User: The target is bis(5'-nucleosyl)-tetraphosphatase [asymmetrical] from the DPANN group.

Target sequence: MERSAGMVLFRERNGKREYLLLHYNYKSEYWGLAKGLIEKDESEEDTALRETKEETGLEKIEFVNGFKNKIGYFLKREEKVIYKEVIWFLGKVSDENDGKVSEEHDKLGWFSYEETLKMMKFKKDRSMVVKAEKFLKNK

Starting minibinder: NNDDEEQFDIKNDEDIKKVMLLLAKQFLKEMKEEGISLKEVIEKLRELHEKAKEQVGVESGSDEILWEIIKFVKENQ

Folding the sequences together gives this model.
Amino acid sequence: MERSAGMVLFRERNGKREYLLLHYNYKSEYWGLAKGLIEKDESEEDTALRETKEETGLEKIEFVNGFKNKIGYFLKREEKVIYKEVIWFLGKVSDENDGKVSEEHDKLGWFSYEETLKMMKFKKDRSMVVKAEKFLKNK
Amino acid sequence: NNDDEEQFDIKNDEDIKKVMLLLAKQFLKEMKEEGISLKEVIEKLRELHEKAKEQVGVESGSDEILWEIIKFVKENQ
Repeated sequence: MERSAGMVLFRERNGKREYLLLHYNYKSEYWGLAKGLIEKDESEEDTALRETKEETGLEKIEFVNGFKNKIGYFLKREEKVIYKEVIWFLGKVSDENDGKVSEEHDKLGWFSYEETLKMMKFKKDRSMVVKAEKFLKNK
Repeated sequence: NNDDEEQFDIKNDEDIKKVMLLLAKQFLKEMKEEGISLKEVIEKLRELHEKAKEQVGVESGSDEILWEIIKFVKENQ
């Protein structure tokens, strides 16, 4: 069983909301959200923030109060079945730069809500962006 | 950190049974190779069964599935 935490990241620019996606190109190619494994004695919130900073280089991130969602799923990794849980938070980014991924693997981009939904491979990740957009519109 | 592994689509009791059987076989192998106790395996199977039921999102009569899976493990340890 694996436990991860991550953030749906957004910013407001020129009256438009944009979401941050990370491009992964490992065994398969896809756009997704920043997340990582919860370390020993690390809170879910601290994990989400640490992983976001590590993966994007962004430093000015504010949690949106009241948004916390858990998803779980079974996956096959190599020859093993694993149950994975991800705790999702929502973060507003105020950095003036776009961020920068690790040079080794990936790129990042800021996209509209509609573009984000078209680009994301996994339904469960898309559902988090849908929930985030709905949450933000009701504030 | 990434989800490039194959995900299971669990929609009904048949899917629950399939994933639980795979887990049972996996844990049997770990019991034989790594010395994990039967008690630990049963506890893991109970927890993972609850997680699989959550994927379906409706009440299920799948307690029989868990019982069958635990019996399978006991008979094959």

Advisor: Every structure and outcome here is a computed prediction, with no experimental confirmation.

User: Would N1→G, N2→D and Q7→R in the binder together count as affinity-maturing?

Advisor: Yes, predicted affinity improves, and this becomes the working design. Binder N1 only grazes the target, whereas the G1 backbone hydrogen-bonds to target E51, E55 and E104. Binder position 2 leaves target Y24 and Y26 to form salt bridges with K35 and K84. Binder R7 lies against target Y73 and F122, as the glutamine does, and adds a salt bridge to D125. Better charge pairing plausibly helps, though no single mutation can take the credit.

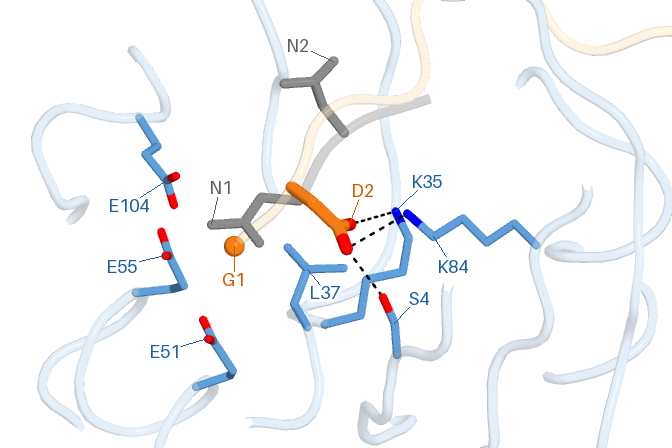
Binder N2→D and N1→G near target K35, E51, E55, K84 and E104, with old side chains gray, new ones orange and target residues blue. Each close-up shows one of several predicted models, with close polar atoms joined by dashes; the text follows the consensus of the predictions, so the two can differ.

User: Determine whether binding rises after R7→K, Q26→L and K51→W.

Advisor: No, predicted binding falls sharply. The mutant cannot be placed reliably, so only the old contacts offer clues. Leucine cannot reproduce the hydrogen bond from binder Q26 to the target V81 backbone, and tryptophan cannot keep binder K51's salt bridge to target E85. Either loss may matter, as may shortening binder R7.

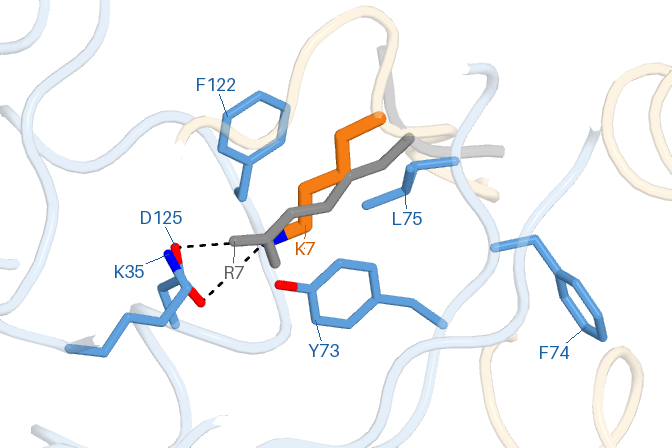
Binder R7→K with target K35, Y73, F122 and D125.

User: Summarise the binding consequence of G1→N, D2→N and V58→I.

Advisor: Predicted binding is essentially unaltered. Binder N1 trades the target glutamates for the K35 backbone, binder N2 loses the salt bridges, and position 58 has no stable contact either way. Since positions 1 and 2 revert at no evident cost, Q7→R probably supplies the earlier gain.

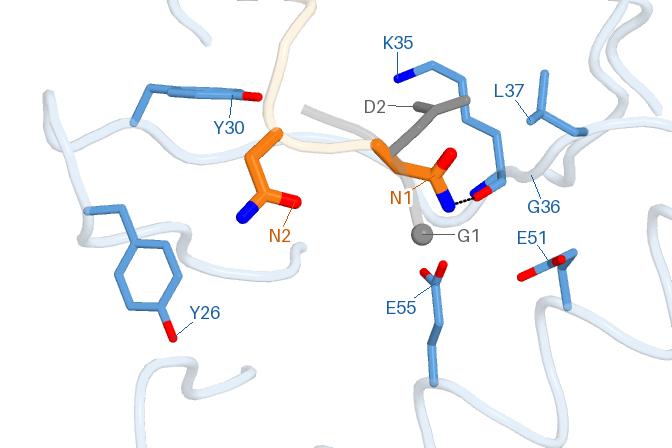
Binder D2→N and G1→N near target Y26, K35, E51 and E55, with the old binder overlaid on the new pose.

User: Quick check on E5→Y and L48→W: gain, loss or wash?

Advisor: A predicted loss. Binder Y5 touches target K27 and S28 but gives up the glutamate's salt bridge to K27. Binder W48 meets target F74 and Y83 just as leucine does, while binder L23 loses touch with F74. The larger ring may crowd this hydrophobic patch, but the two mutations are not tested separately.

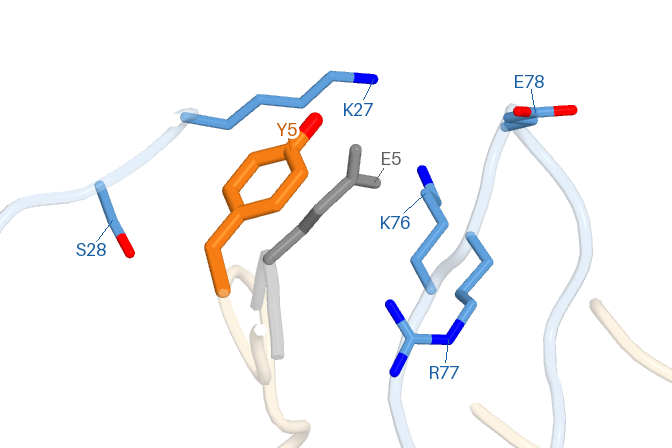
Binder E5→Y with target K27, S28, R77 and E78.

User: Where does the D2→N, D4→M, E6→K mutant land relative to the working design?

Advisor: On par, by prediction. Binder positions 2 and 4 lose their salt bridges to target K35 and K84, with the methionine settling against target Y26. Binder position 6 holds target K76 backbone to backbone before and after, which may explain why it tolerates a charge reversal.

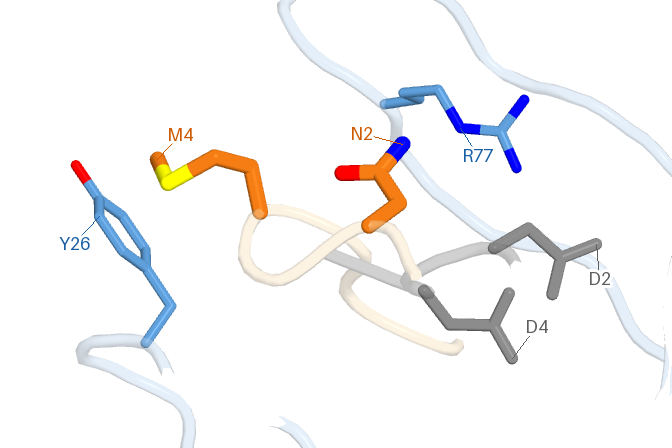
Binder D4→M and D2→N near target Y26 and R77, with the old binder overlaid on the new pose.

User: Report the expected binding outcome of G1→N, D2→N and I36→L.

Advisor: Likely comparable to the working design. The new asparagines rest on target L37 and Y26, and binder position 36 still makes no lasting contact. Binder D3 picks up salt bridges to target R77 and K84, so neighbouring acids in this loop may cover for one another.

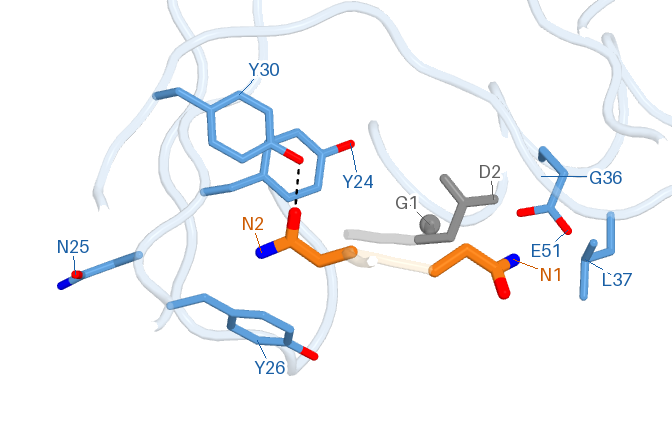
Binder D2→N and G1→N near target Y26, L37 and E51, with the old binder overlaid on the new pose.

User: Would F8→W, V19→K and Q55→Y mature affinity?

Advisor: No, they severely erode predicted affinity, and no trustworthy bound arrangement emerges. In the working design, binder F8 and V19 both touch target F74, while binder Q55 hydrogen-bonds to target G72 and K124. Burying a lysine beside a phenylalanine ring is a plausible penalty, but either bulky aromatic could also be responsible.

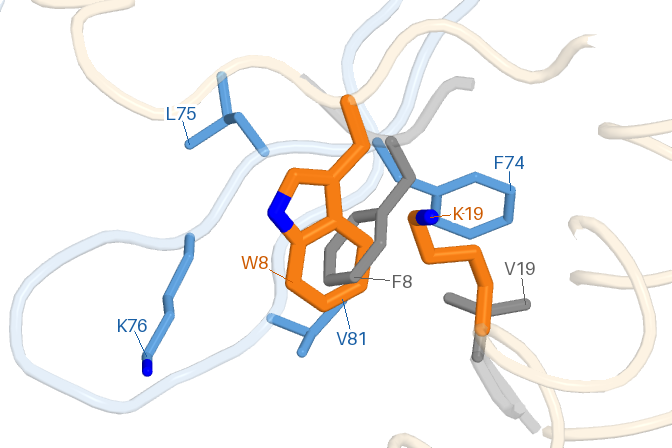
Binder F8→W and V19→K with target F74, L75, K76 and V81.

User: Does binding rise after D2→N and N12→T?

Advisor: No, it stays flat in the prediction. Binder position 2 lets go of target S4, K35 and K84, and neither residue at binder position 12 engages the target consistently. Once more, the aspartate's salt bridges look dispensable, perhaps because exposed charges are nearly as well satisfied by water.

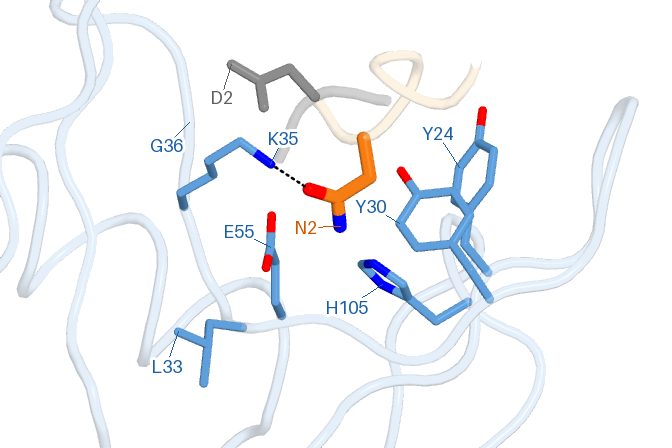
Binder D2→N with target Y24, K35, G36 and E55.

User: Sum up what E5→D, E6→S and F8→Y do to binding.

Advisor: Modelled binding is about the same. Binder position 5 moves its salt bridge from target K27 to K121. Binder S6 and Y8 preserve the backbone pairing with target K76 and F74, and the tyrosine covers the same surface as phenylalanine. This stretch seems to grip the edge of a target strand through its main chain, leaving some freedom in the side chains.

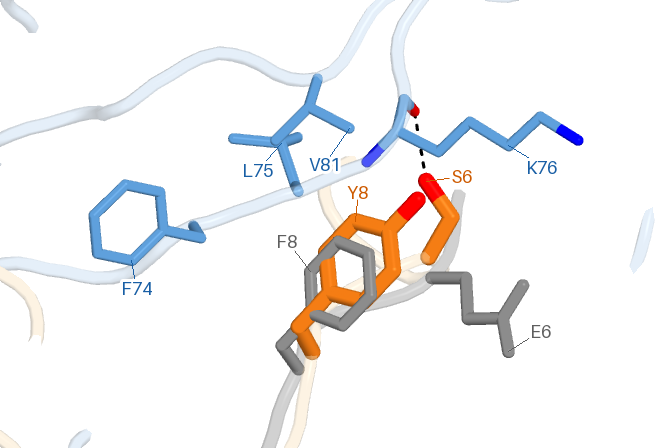
Binder F8→Y and E6→S with target F74, L75, K76 and V81.

User: E5→I with F8→L: gain, loss or wash?

Advisor: A predicted wash. Binder I5 exchanges the salt bridge to target K27 for contacts with S28, Y30, K121 and F122. Binder L8 loses target K76 but keeps F74, L75 and V81, along with its backbone hydrogen bond, so a ring seems optional there. Binder L23 also leaves target F74 here, so that loss alone is unlikely to explain the drop with E5→Y and L48→W.

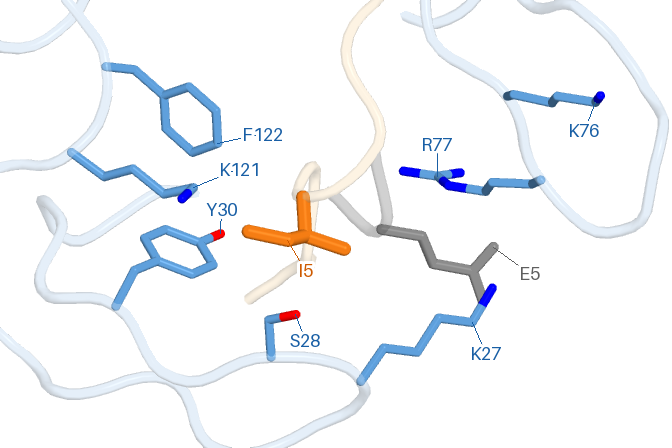
Binder E5→I with target K27, S28, Y30, K121 and F122.

User: Where does D4→E with L23→P land against the working design?

Advisor: Far below it in predicted binding. Binder position 4 moves from target K35 and K84 to the loop around S28. Binder P23 keeps target V81 but loses F74; meanwhile, binder Q26 loses its hydrogen bond to target V81, and binder L48 parts from target Y83. Proline lacks the backbone NH that a helix relies on, so distortion of the binder's first helix is the likelier cause, though it is not isolated.

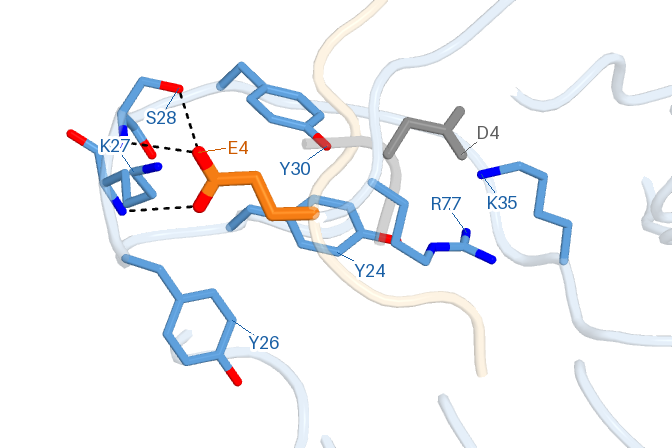
Binder D4→E with target Y26, K27, S28, Y30 and K35.

User: What is the expected outcome of D2→R and D4→M?

Advisor: Binding is likely comparable to the working design. Binder R2 finds no consistent partner, and binder M4 touches target S28, so neither keeps the salt bridges to target K35 and K84. Binder G1 also releases the target glutamates, while binder E5 gains target Y73 and L75. The binder's tip appears able to rearrange at little cost.

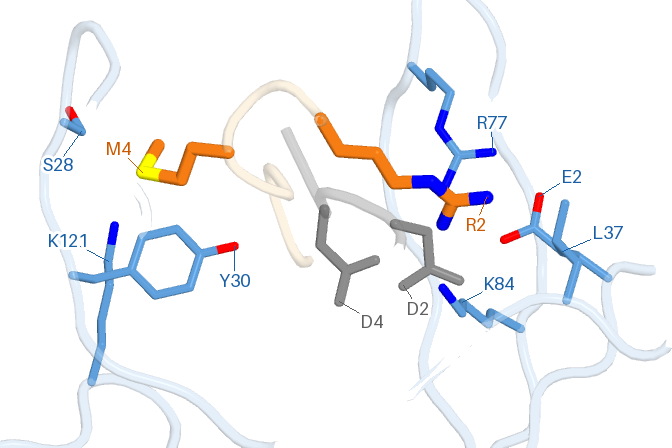
Binder D4→M and D2→R near target E2, S28 and K84, with the old binder overlaid on the new pose.

User: Would G1→Y, D3→M and Q55→N be considered affinity-maturing?

Advisor: No, computed affinity stays flat. Binder Y1 replaces glycine's hydrogen bonds with contacts to target Y24, E55 and E103. Binder M3 retains the backbone bond to target R77 and adds contact with Y26. The shorter binder N55 still reaches target K124 but no longer G72, suggesting that the G72 bond is not essential.

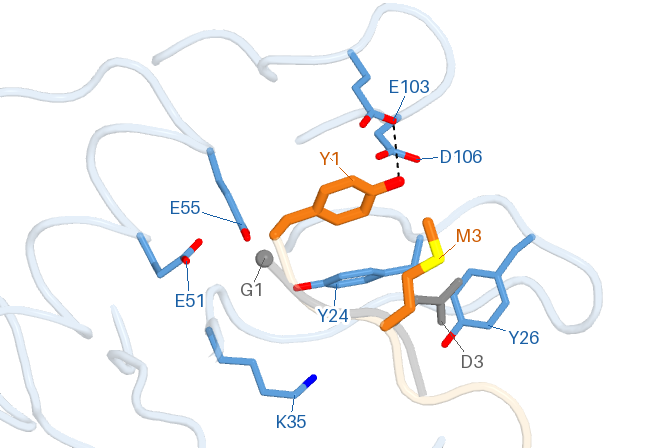
Binder G1→Y and D3→M with target Y24, Y26, E55 and E103.

User: Determine whether binding rises after D4→G and V19→L.

Advisor: Yes, predicted binding rises, and this mutant becomes the working design. Binder G4 only brushes the target, and binder E5 takes over the aspartate's partners, target K35, K84 and Y73, adding a backbone hydrogen bond to Y30. Binder L19 meets target F74, as valine does. Glycine's flexibility may let the loop settle better, and the longer leucine may fit more snugly, but their shares cannot be separated.

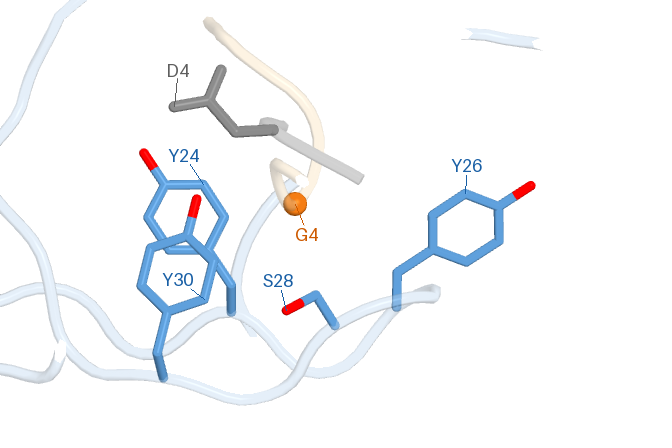
Binder D4→G near target Y24, Y26, S28 and Y30, with the old binder overlaid on the new pose.

User: Summarise the binding consequence of L19→V, L22→I and L23→K.

Advisor: Predicted binding is greatly reduced. Binder V19 and I22 still touch target F74 and V81, respectively. Binder K23 replaces leucine's nonpolar contact with target V81 by a hydrogen bond to its backbone, and binder E5 loses its bond to target Y30. A charge in this hydrophobic patch may be costly, although both branched replacements also suit a helix less well than leucine.

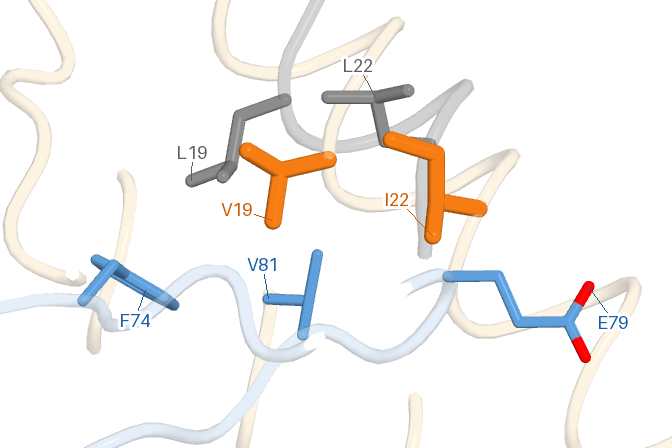
Binder L19→V and L22→I with target F74, E79 and V81.

User: Quick check on R7→Y, F8→L and K51→S: gain, loss or wash?

Advisor: A large predicted loss. Binder Y7 stays against target Y73 and F122, and binder S51 against target F74 and Y83, but the salt bridges to target D125 and E85 vanish. Binder Q55 also loses target K124. Binder L8 keeps the phenylalanine's contacts and is tolerated in an earlier mutant, so suspicion falls on removing one or both positive charges.

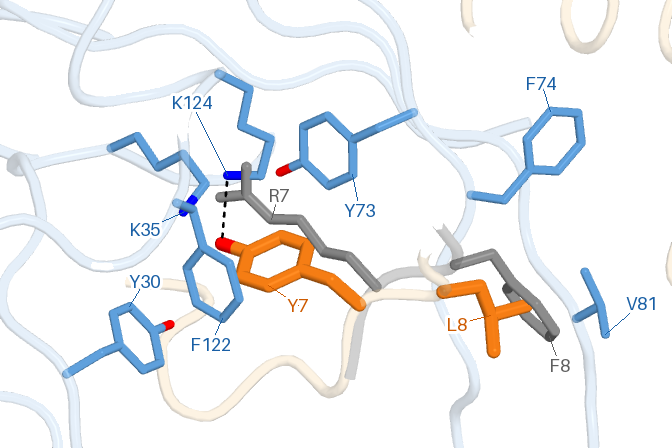
Binder R7→Y and F8→L with target Y73, F74, V81, F122 and K124.

User: Which design comes out best overall, and what does this target want from a binder?

Advisor: The best carries N1→G, N2→D, D4→G, Q7→R and V19→L. It is predicted to bind far better than the start, with a confidently modelled interface.

Final sequence: GDDGEERFDIKNDEDIKKLMLLLAKQFLKEMKEEGISLKEVIEKLRELHEKAKEQVGVESGSDEILWEIIKFVKENQ

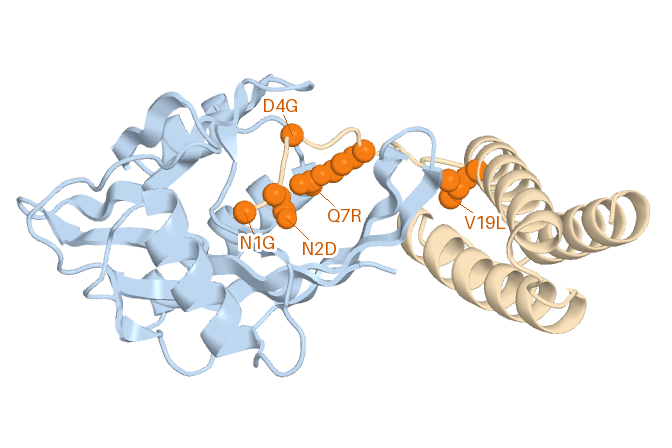
The final complex, with the target pale blue, the binder pale orange and side chains that differ from the start as orange spheres.

The predictions favor a hydrophobic face over target F74, V81 and Y83, built from binder F8, I10, L19, L22, L23, L48 and A52. Beside it, binder positions 6 and 8 pair their backbones with target K76 and F74. Position 6 accepts varied polar side chains, and position 8 also accepts tyrosine or leucine.

Around that patch, they favor positive side chains facing target acids: binder R7 with target D125, and binder K51 with target E85. The amides of binder Q26 and Q55 supply hydrogen bonds to target V81 and K124. In the best design, glycine at binder position 4 accompanies an acid at 5 that reaches target K35 and K84, while binder positions 1 to 3 seem to matter little despite their contacts.

The changes to avoid appear to be lysine at binder position 19 or 23, proline in the first helix, tryptophan at 8, 48 or 51, and removal of the positive charges at 7 and 51. Each of these warnings is inferred from mutations made in combination.